Side-chain replacements in a minibinder for a Bacteroidota DUF4440 domain-containing protein

A surface that mixes nonpolar side chains with polar groups poses a twofold problem: a binder must fit closely enough to displace water, yet replace the hydrogen bonds that the water provided. The target here, a DUF4440 domain-containing protein from Bacteroidota, presented such a surface across its strands, loops and helical regions. The starting binder had 87 residues and two helices. All complexes were modeled, and every binding outcome is a prediction rather than a measurement.

Target sequence: MKTILTIAAILFAFAAHAQTAAEKEILDLSKAKFRWQIERKVDSLADMFDDNLVFVHSNGMTSDKQKTLDGLRNGFPIYNTTDVKEASVRFFGKTAVLIGQAYFELTMNNARSSYNLVYTEVYQKTGKKWKLIVRQAASLPPSPTK

Starting binder sequence: DDDDDDGNDAADDARLAELQRRMDALQELHDAASRRLERVEAAGGGGANEAEAARLRQTQLDIFDQMFQVYSPEYLRLMRKKRRREQ

This is the structural model for those sequences.
């Protein structure tokens, strides 16, 4: 009886460690994505974007992989800063769903503005590599006025 | 690389200039909203001022949305064609 309980405890600890490592991998990839957006590392972003990526902007308009990369290549937008406040990851088989909140400072056509966005990033594992397949963002609503 | 040689550079340049004028008009509206927002926020907190600031921030987001609509595959193609001719 003690031997069975010891083996079960070891298996639980190993499984919990593996899930934490997988969560860290997705969190690190998401943070790297924001760094690459600021640094305009278009080839790095192209490598992590799925060929069928849907990038949903806060206005509801969508961009495919090519438009998203062309925008970054041409500074439309320029990502000045990104300050991630929260992020969490859930797994559904080979799909990872990240929900996060960050402050973005962007410049578009010489107009600079700050956004407080809640975003969803959906990653899919193909082989040994995670690729971004969907990203959507929404602005946080204005503070309620009493 | 794709080569969009249709031989109608004057029409392409006129279309690009129109899209650029739309972008510049949107930038002016954004700048105006930013100036109002700065004044409203400098006046300090209060129910009416916070509601106006929220409305102005929403206006700025709507303007960014419109800017991104102008920033289309056609706009990018026309910009690349003009850039290649000027090299």
């Amino acid at each position: 009886m003690k031997t069975i309980l010891t083996i079960a405890a070891i298996l639980f600890a190993f499984a919990a460690h593996a899930q934490t490592a997988a969560e860290k991998e997705i969190l690190d990839l998401s943070k790297a994505k924001f760094r690459w957006q600021i640094e305009r590392k278009v080839d790095s972003l192209a490598d992590m974007f799925d060929d069928n990526l849907v990038f949903v902007h806060s206005n509801g308009m969508t961009s495919d992989k090519q438009k998203t990369l062309d925008g970054l290549r041409n500074g439309f937008p320029i990502y000045n800063t990104t300050d991630v406040k929260e992020a969490s990851v859930r797994f559904f088989g080979k799909t990872a769903v990240l929900i996060g909140q960050a402050y973005f400072e962007l410049t578009m056509n010489n107009a600079r503005s700050s956004y407080n966005l809640v975003y969803t990033e959906v990653y899919q594992k193909t082989g040994k590599k995670w690729k971004l397949i969907v990203r959507q963002a929404a602005s946080l609503p204005p503070s309620p006025t009493k | 690389d794709d080569d969009d040689d249709d031989g109608n550079d004057a029409a392409d340049d006129a279309r690009l200039a129109e899209l650029q004028r739309r972008m510049d008009a949107l930038q002016e509206l954004h700048d105006a909203a930013s100036r109002r927002l700065e004044r409203v926020e400098a006046a300090g907190g209060g129910g009416a001022n916070e509601a106006e600031a929220a409305r102005l921030r929403q206006t700025q987001l709507d303007i960014f949305d419109q800017m991104f609509q102008v920033y289309s595959p056609e706009y990018l193609r026309l910009m690349r064609k003009k850039r290649r001719r000027e090299q």

The first variant combined M23E and D24A in helix 1 with F64L in helix 2, and was predicted to weaken binding. Neither it nor the starting sequence, which served as the first working design, could be placed reliably on the target. The replacements reduced hydrophobic bulk and moved a negative charge, but no contact could account for the result.

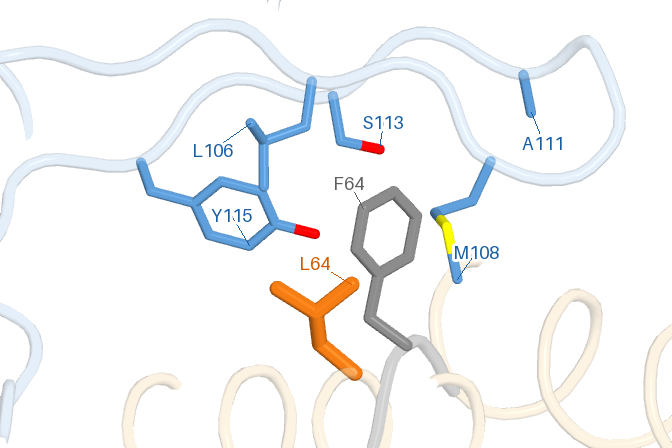
F64L near target L106, M108, A111, S113 and Y115, with the old side chain in gray, the new one in orange and target residues in blue. Only one of the repeated predictions is pictured each time, with dashes for its possible hydrogen bonds; a bond that most other predictions lack is treated as absent in the text.

One would expect the M23S variant, compared with the working design, to bind more weakly. Serine is smaller than methionine and less favorable in a helix, so packing or helix stability may have suffered, although the binding geometry remained uncertain.

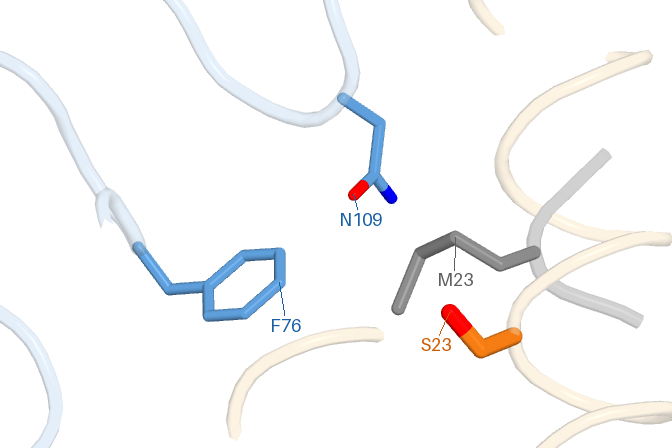
M23S with target F76 and N109.

For H30N in helix 1 together with L61R in helix 2, predicted binding held roughly steady. The pair supplied an amide and a positive charge without producing a well-defined complex, and the starting sequence was retained.

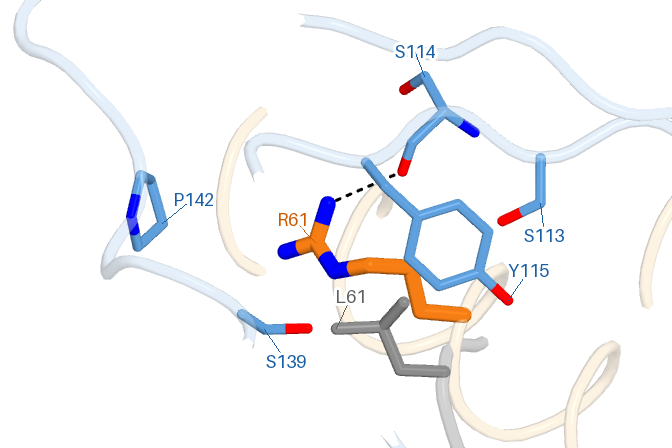
L61R with target S113, S114, Y115, S139 and P142.

D24I, D65H and Q69F together were predicted to weaken binding. Two acids were removed and hydrophobic surface was added, but the binder still found no dependable position, leaving the cause unresolved.

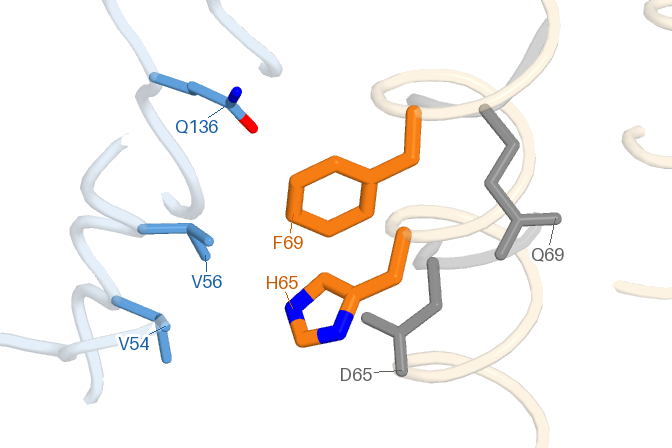
Q69F and D65H near target V54, V56 and Q136, with the old binder overlaid on the new pose.

A variant carrying M23T, F64V and F68N was expected to bind more weakly than the working design. Three large nonpolar side chains became smaller ones, plausibly leaving less surface to bury. Again, no trustworthy contacts were available to test that explanation.

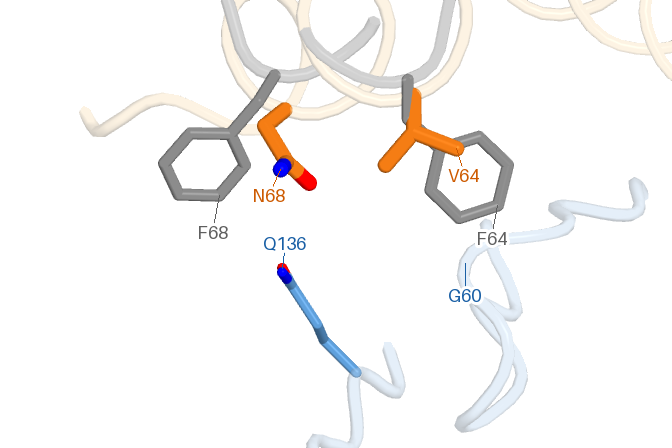
F68N and F64V near target G60 and Q136, with the old binder overlaid on the new pose.

With L61R alone, predicted binding improved. A defined complex emerged in which the arginine packed against target Y115 and hydrogen-bonded to the backbone of target S114. Arginine offers both a long stem for packing and a hydrogen-bonding tip that leucine lacks, which probably suited this strand. The same replacement had brought no net gain alongside H30N. This variant became the working design.

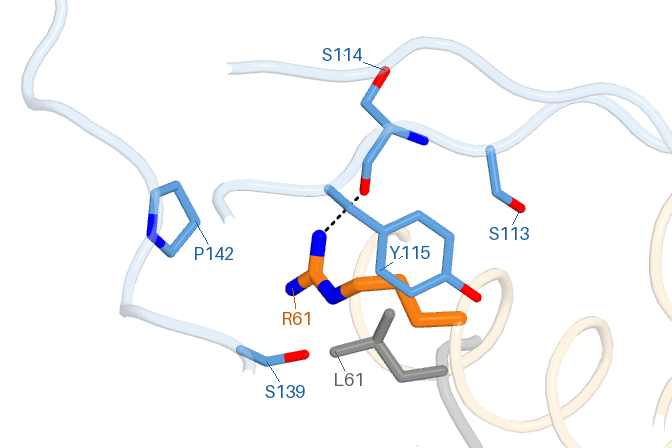
L61R beside target S113, S114, Y115, S139 and P142.

Q27S, Q60K and Q69E together were predicted to improve binding. Binder Q27 had rested against target N110 and A111, bonding to the backbone of the latter. The shorter serine instead hydrogen-bonded to target N109 and its backbone, and binder M23 and D24 gained bonds to that asparagine too. Binder K60 preserved a backbone hydrogen bond to target S113, while binder E69 turned a glancing contact with target M61 into packing. The polar network may have explained the gain, but no replacement was tested separately. All three were carried forward.

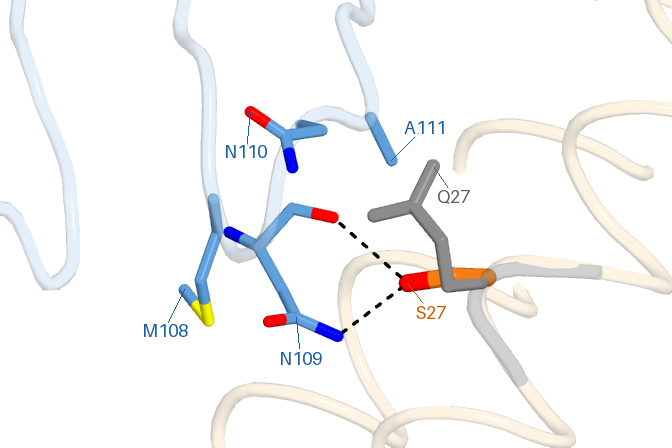
Q27S with target M108, N109, N110 and A111.

One would expect the variant with K60V, R61A and L76F to bind far more weakly than the working design. Binder positions 60 and 61 lost their hold on the target strand from S113 to Y115. The new phenylalanine kept the leucine's contacts with target K67 and D70 and added target G71, N74 and F76, although binder Y71 lost its bond to target N74. Broader packing at one end apparently could not offset the losses.

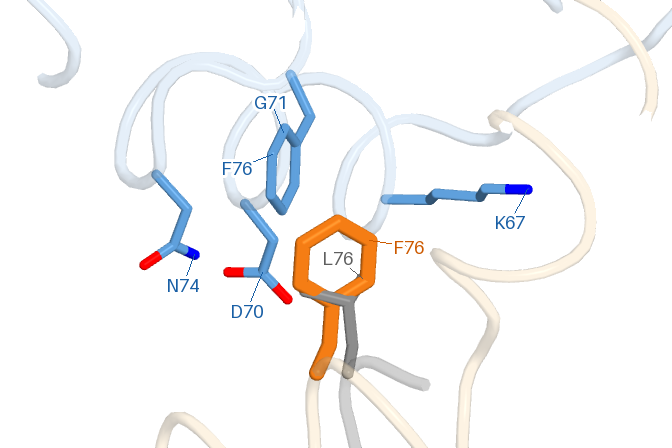
L76F with target K67, D70, G71, N74 and F76.

For R61D, the prediction was that binding deteriorated. Whereas arginine had packed against target S114 and Y115, aspartate only grazed target S58, Y115 and S139. Binder H30 and D65 also lost hydrogen bonds to target R112 and Y115, respectively. The short acid probably lacked the reach to lie along the strand.

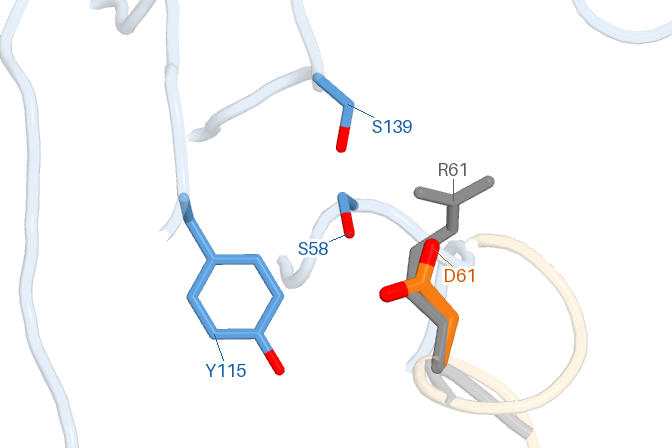
R61D with target S58, Y115 and S139, the old binder overlaid on the new pose.

K60H, F68M and R83T together were predicted to weaken binding sharply. Binder H60 still engaged target S113, but binder M68 kept only target M108 from the phenylalanine's contacts, losing target H57 and P77. Binder T83 gave up a marginal contact with target N74. A flexible methionine may have covered the patch less well than a broad ring, though its share of the loss was not isolated.

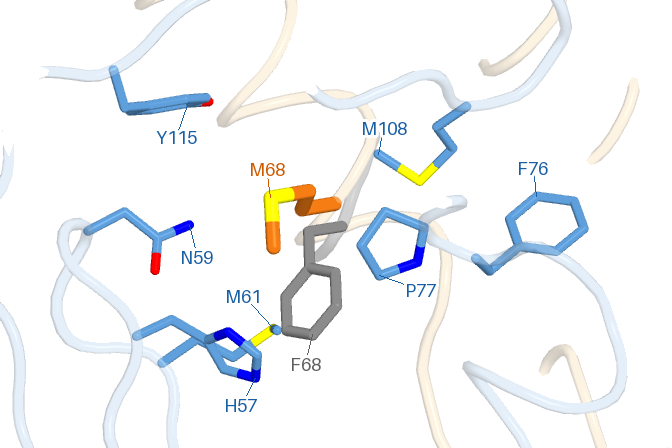
F68M with target H57, N59, M61, F76, P77, M108 and Y115.

The F64Y variant was expected to bind far more weakly than the working design. Phenylalanine had nestled among target L106, T107, M108, A111, S113 and Y115, whereas tyrosine retained only M108 and Y115. The bonds from binder H30 to target R112 and from binder D65 to target Y115 also disappeared. A single added hydroxyl made the difference, suggesting a snug pocket with little room for a polar tip.

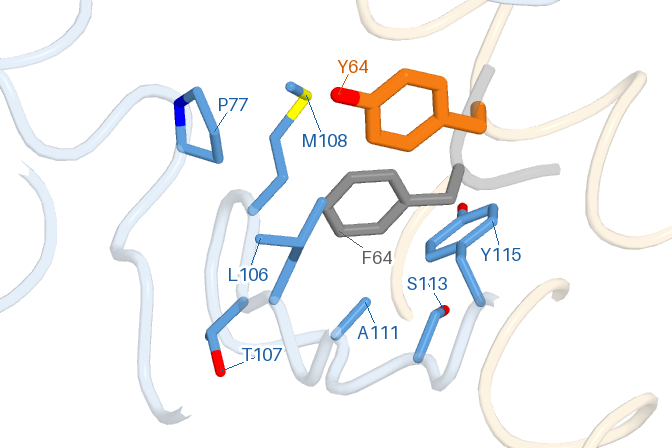
F64Y with target P77, L106, T107, M108, A111, S113 and Y115.

With R61F, predicted binding declined. The ring kept contact with target Y115 and reached target S58, L117, A137, A138 and S139, but left target S114. The binder shifted, and its H30 traded interactions with target R112 and S113 for a bond to target Y115. Additional packing seemed a poor exchange for the alignment that arginine had supported.

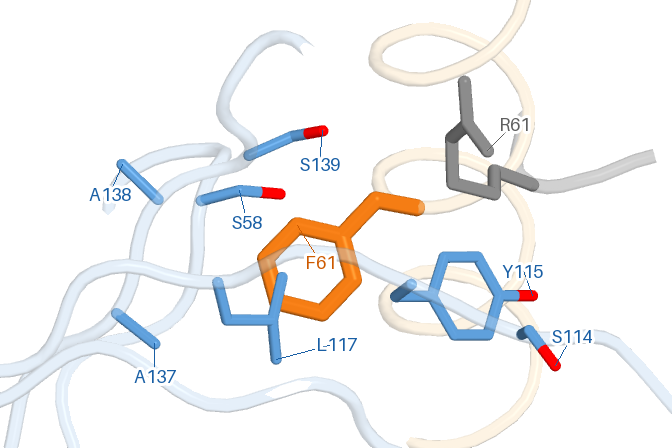
R61F with target S58, S114, Y115, L117, A137, A138 and S139.

H30N and Q66E together were predicted to improve binding greatly. Asparagine kept the histidine's packing on target A111 and its bond to the target R112 backbone, while giving up R112 packing and a bond to target S113. Binder position 66 had no persistent target contact before or after. Elsewhere, binder Q20 bonded to target N109, binder K60 bonded to the target R112 backbone, and binder F64 reached target P77. The smaller residue at position 30 may have let the helices settle better, but H30N had previously appeared in a neutral pair, and neither replacement could be credited alone. Both entered the working design.

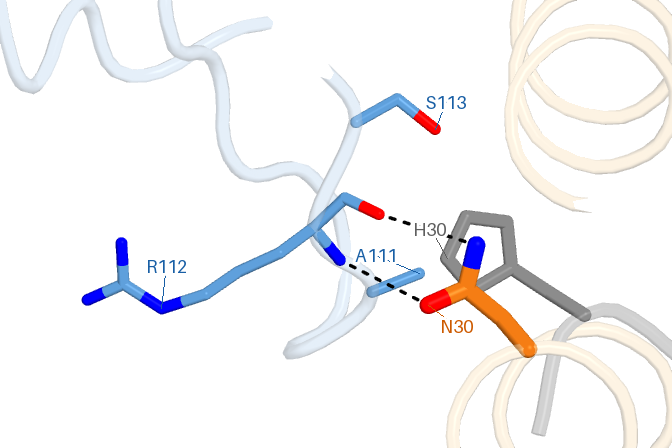
H30N with target A111, R112 and S113.

One would expect R61K combined with F64Y to bind far more weakly than the working design. The binder moved, and lysine merely brushed target S58, N59 and S139, with none of arginine's hydrogen bonds to target S113 and S114. Tyrosine kept only target L106 and Y115 from the pocket. Retaining the positive charge did not rescue this variant, but since F64Y had been damaging alone, the cost of lysine remained unknown.

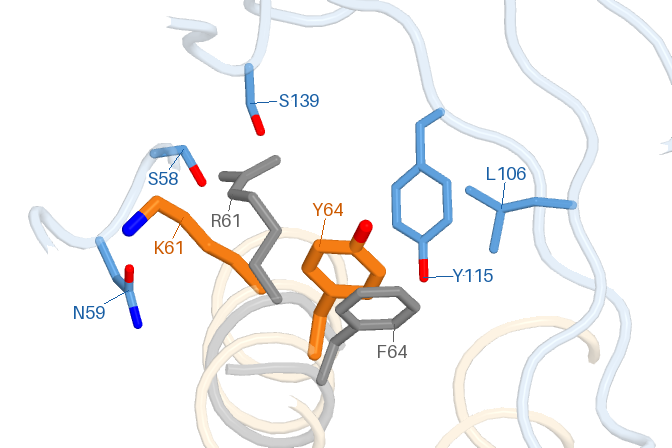
F64Y and R61K with target S58, N59, L106, Y115 and S139, the old binder overlaid on the new pose.

For D31E with A54Y, modeled binding deteriorated. Glutamate, like aspartate, skimmed target N110, and now also target A111 and R112. Tyrosine packed on target P141 and P142, where alanine had made no lasting contact. Aromatic rings often pack well on proline, but here binder K60 and R61 lost bonds to target S113 and S114, suggesting that the peripheral gain disturbed the center.

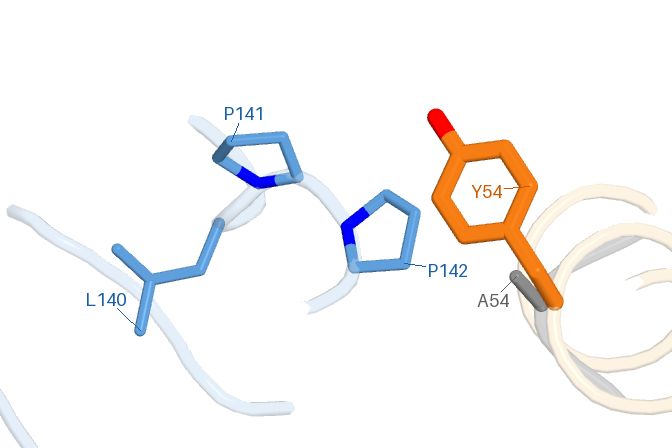
A54Y with target L140, P141 and P142, the old binder overlaid on the new pose.

F64L alone was predicted to weaken binding. Leucine still touched target L106, A111, S113 and Y115 but missed target P77, T107 and M108, and binder Q20 and N30 lost bonds to target N109 and R112. The penalty was milder than that of tyrosine in the earlier background, consistent with a pocket that accepted a nonpolar group but was better filled by phenylalanine.

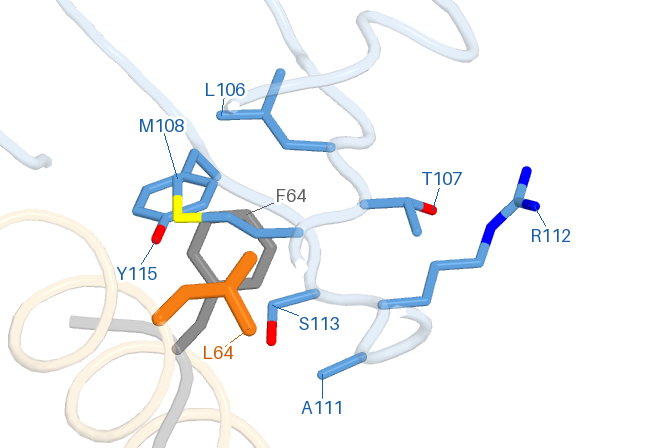
F64L with target L106, T107, M108, A111, R112, S113 and Y115.

The A32K variant was expected to bind far more weakly than the working design. Neither residue at this helix 1 position made sustained contact with the target, yet binder K60 and R61 lost bonds to target S113 and S114, and binder F64 left target P77. An indirect effect on the helices was possible, but the contacts did not explain so large a loss.

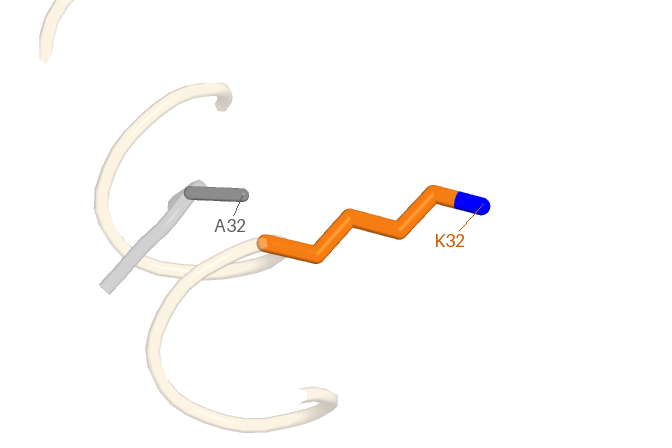
A32K, with no target residue near enough to be drawn.

The best design overall was therefore the variant that introduced H30N and Q66E, which also carried Q27S, Q60K, L61R and Q69E. It formed a confidently modeled complex and was predicted to bind far better than the starting sequence.

Final binder sequence: DDDDDDGNDAADDARLAELQRRMDALSELNDAASRRLERVEAAGGGGANEAEAARLRQTKRDIFDEMFEVYSPEYLRLMRKKRRREQ

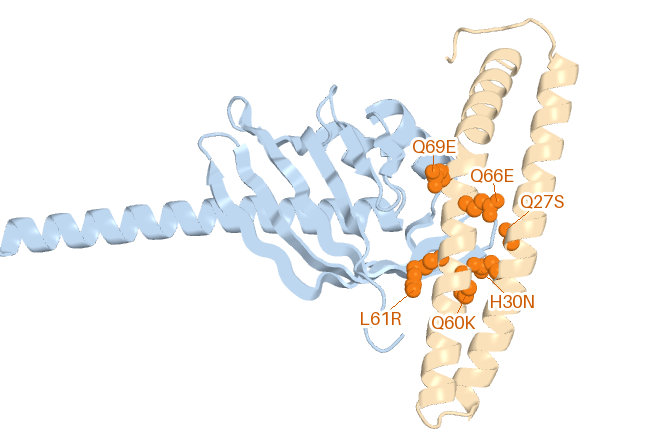
The final complex, with the target in pale blue, the binder in pale orange and side chains that differ from the start as orange spheres.

The predictions favored a nonpolar core bordered by hydrogen bonds. The best-supported preferences in the binder were phenylalanine at position 64, in the pocket around target L106, M108 and Y115, and arginine at position 61, along target S113 to Y115. Binder K60 and D65 added hydrogen bonds in that region, while the polar binder residues Q20, D24, S27 and N30 held the target segment from N109 to R112. Binder M67 and F68 covered target M108, binder M23, S72, Y75 and L76 surrounded target F76, and binder R80 and R83 formed salt bridges with target D70, although most of these positions were never varied alone. The predictions disfavored tyrosine or leucine at binder position 64, aspartate or phenylalanine at 61, lysine at 32, and extra peripheral packing that came at the expense of bonds to the target strand.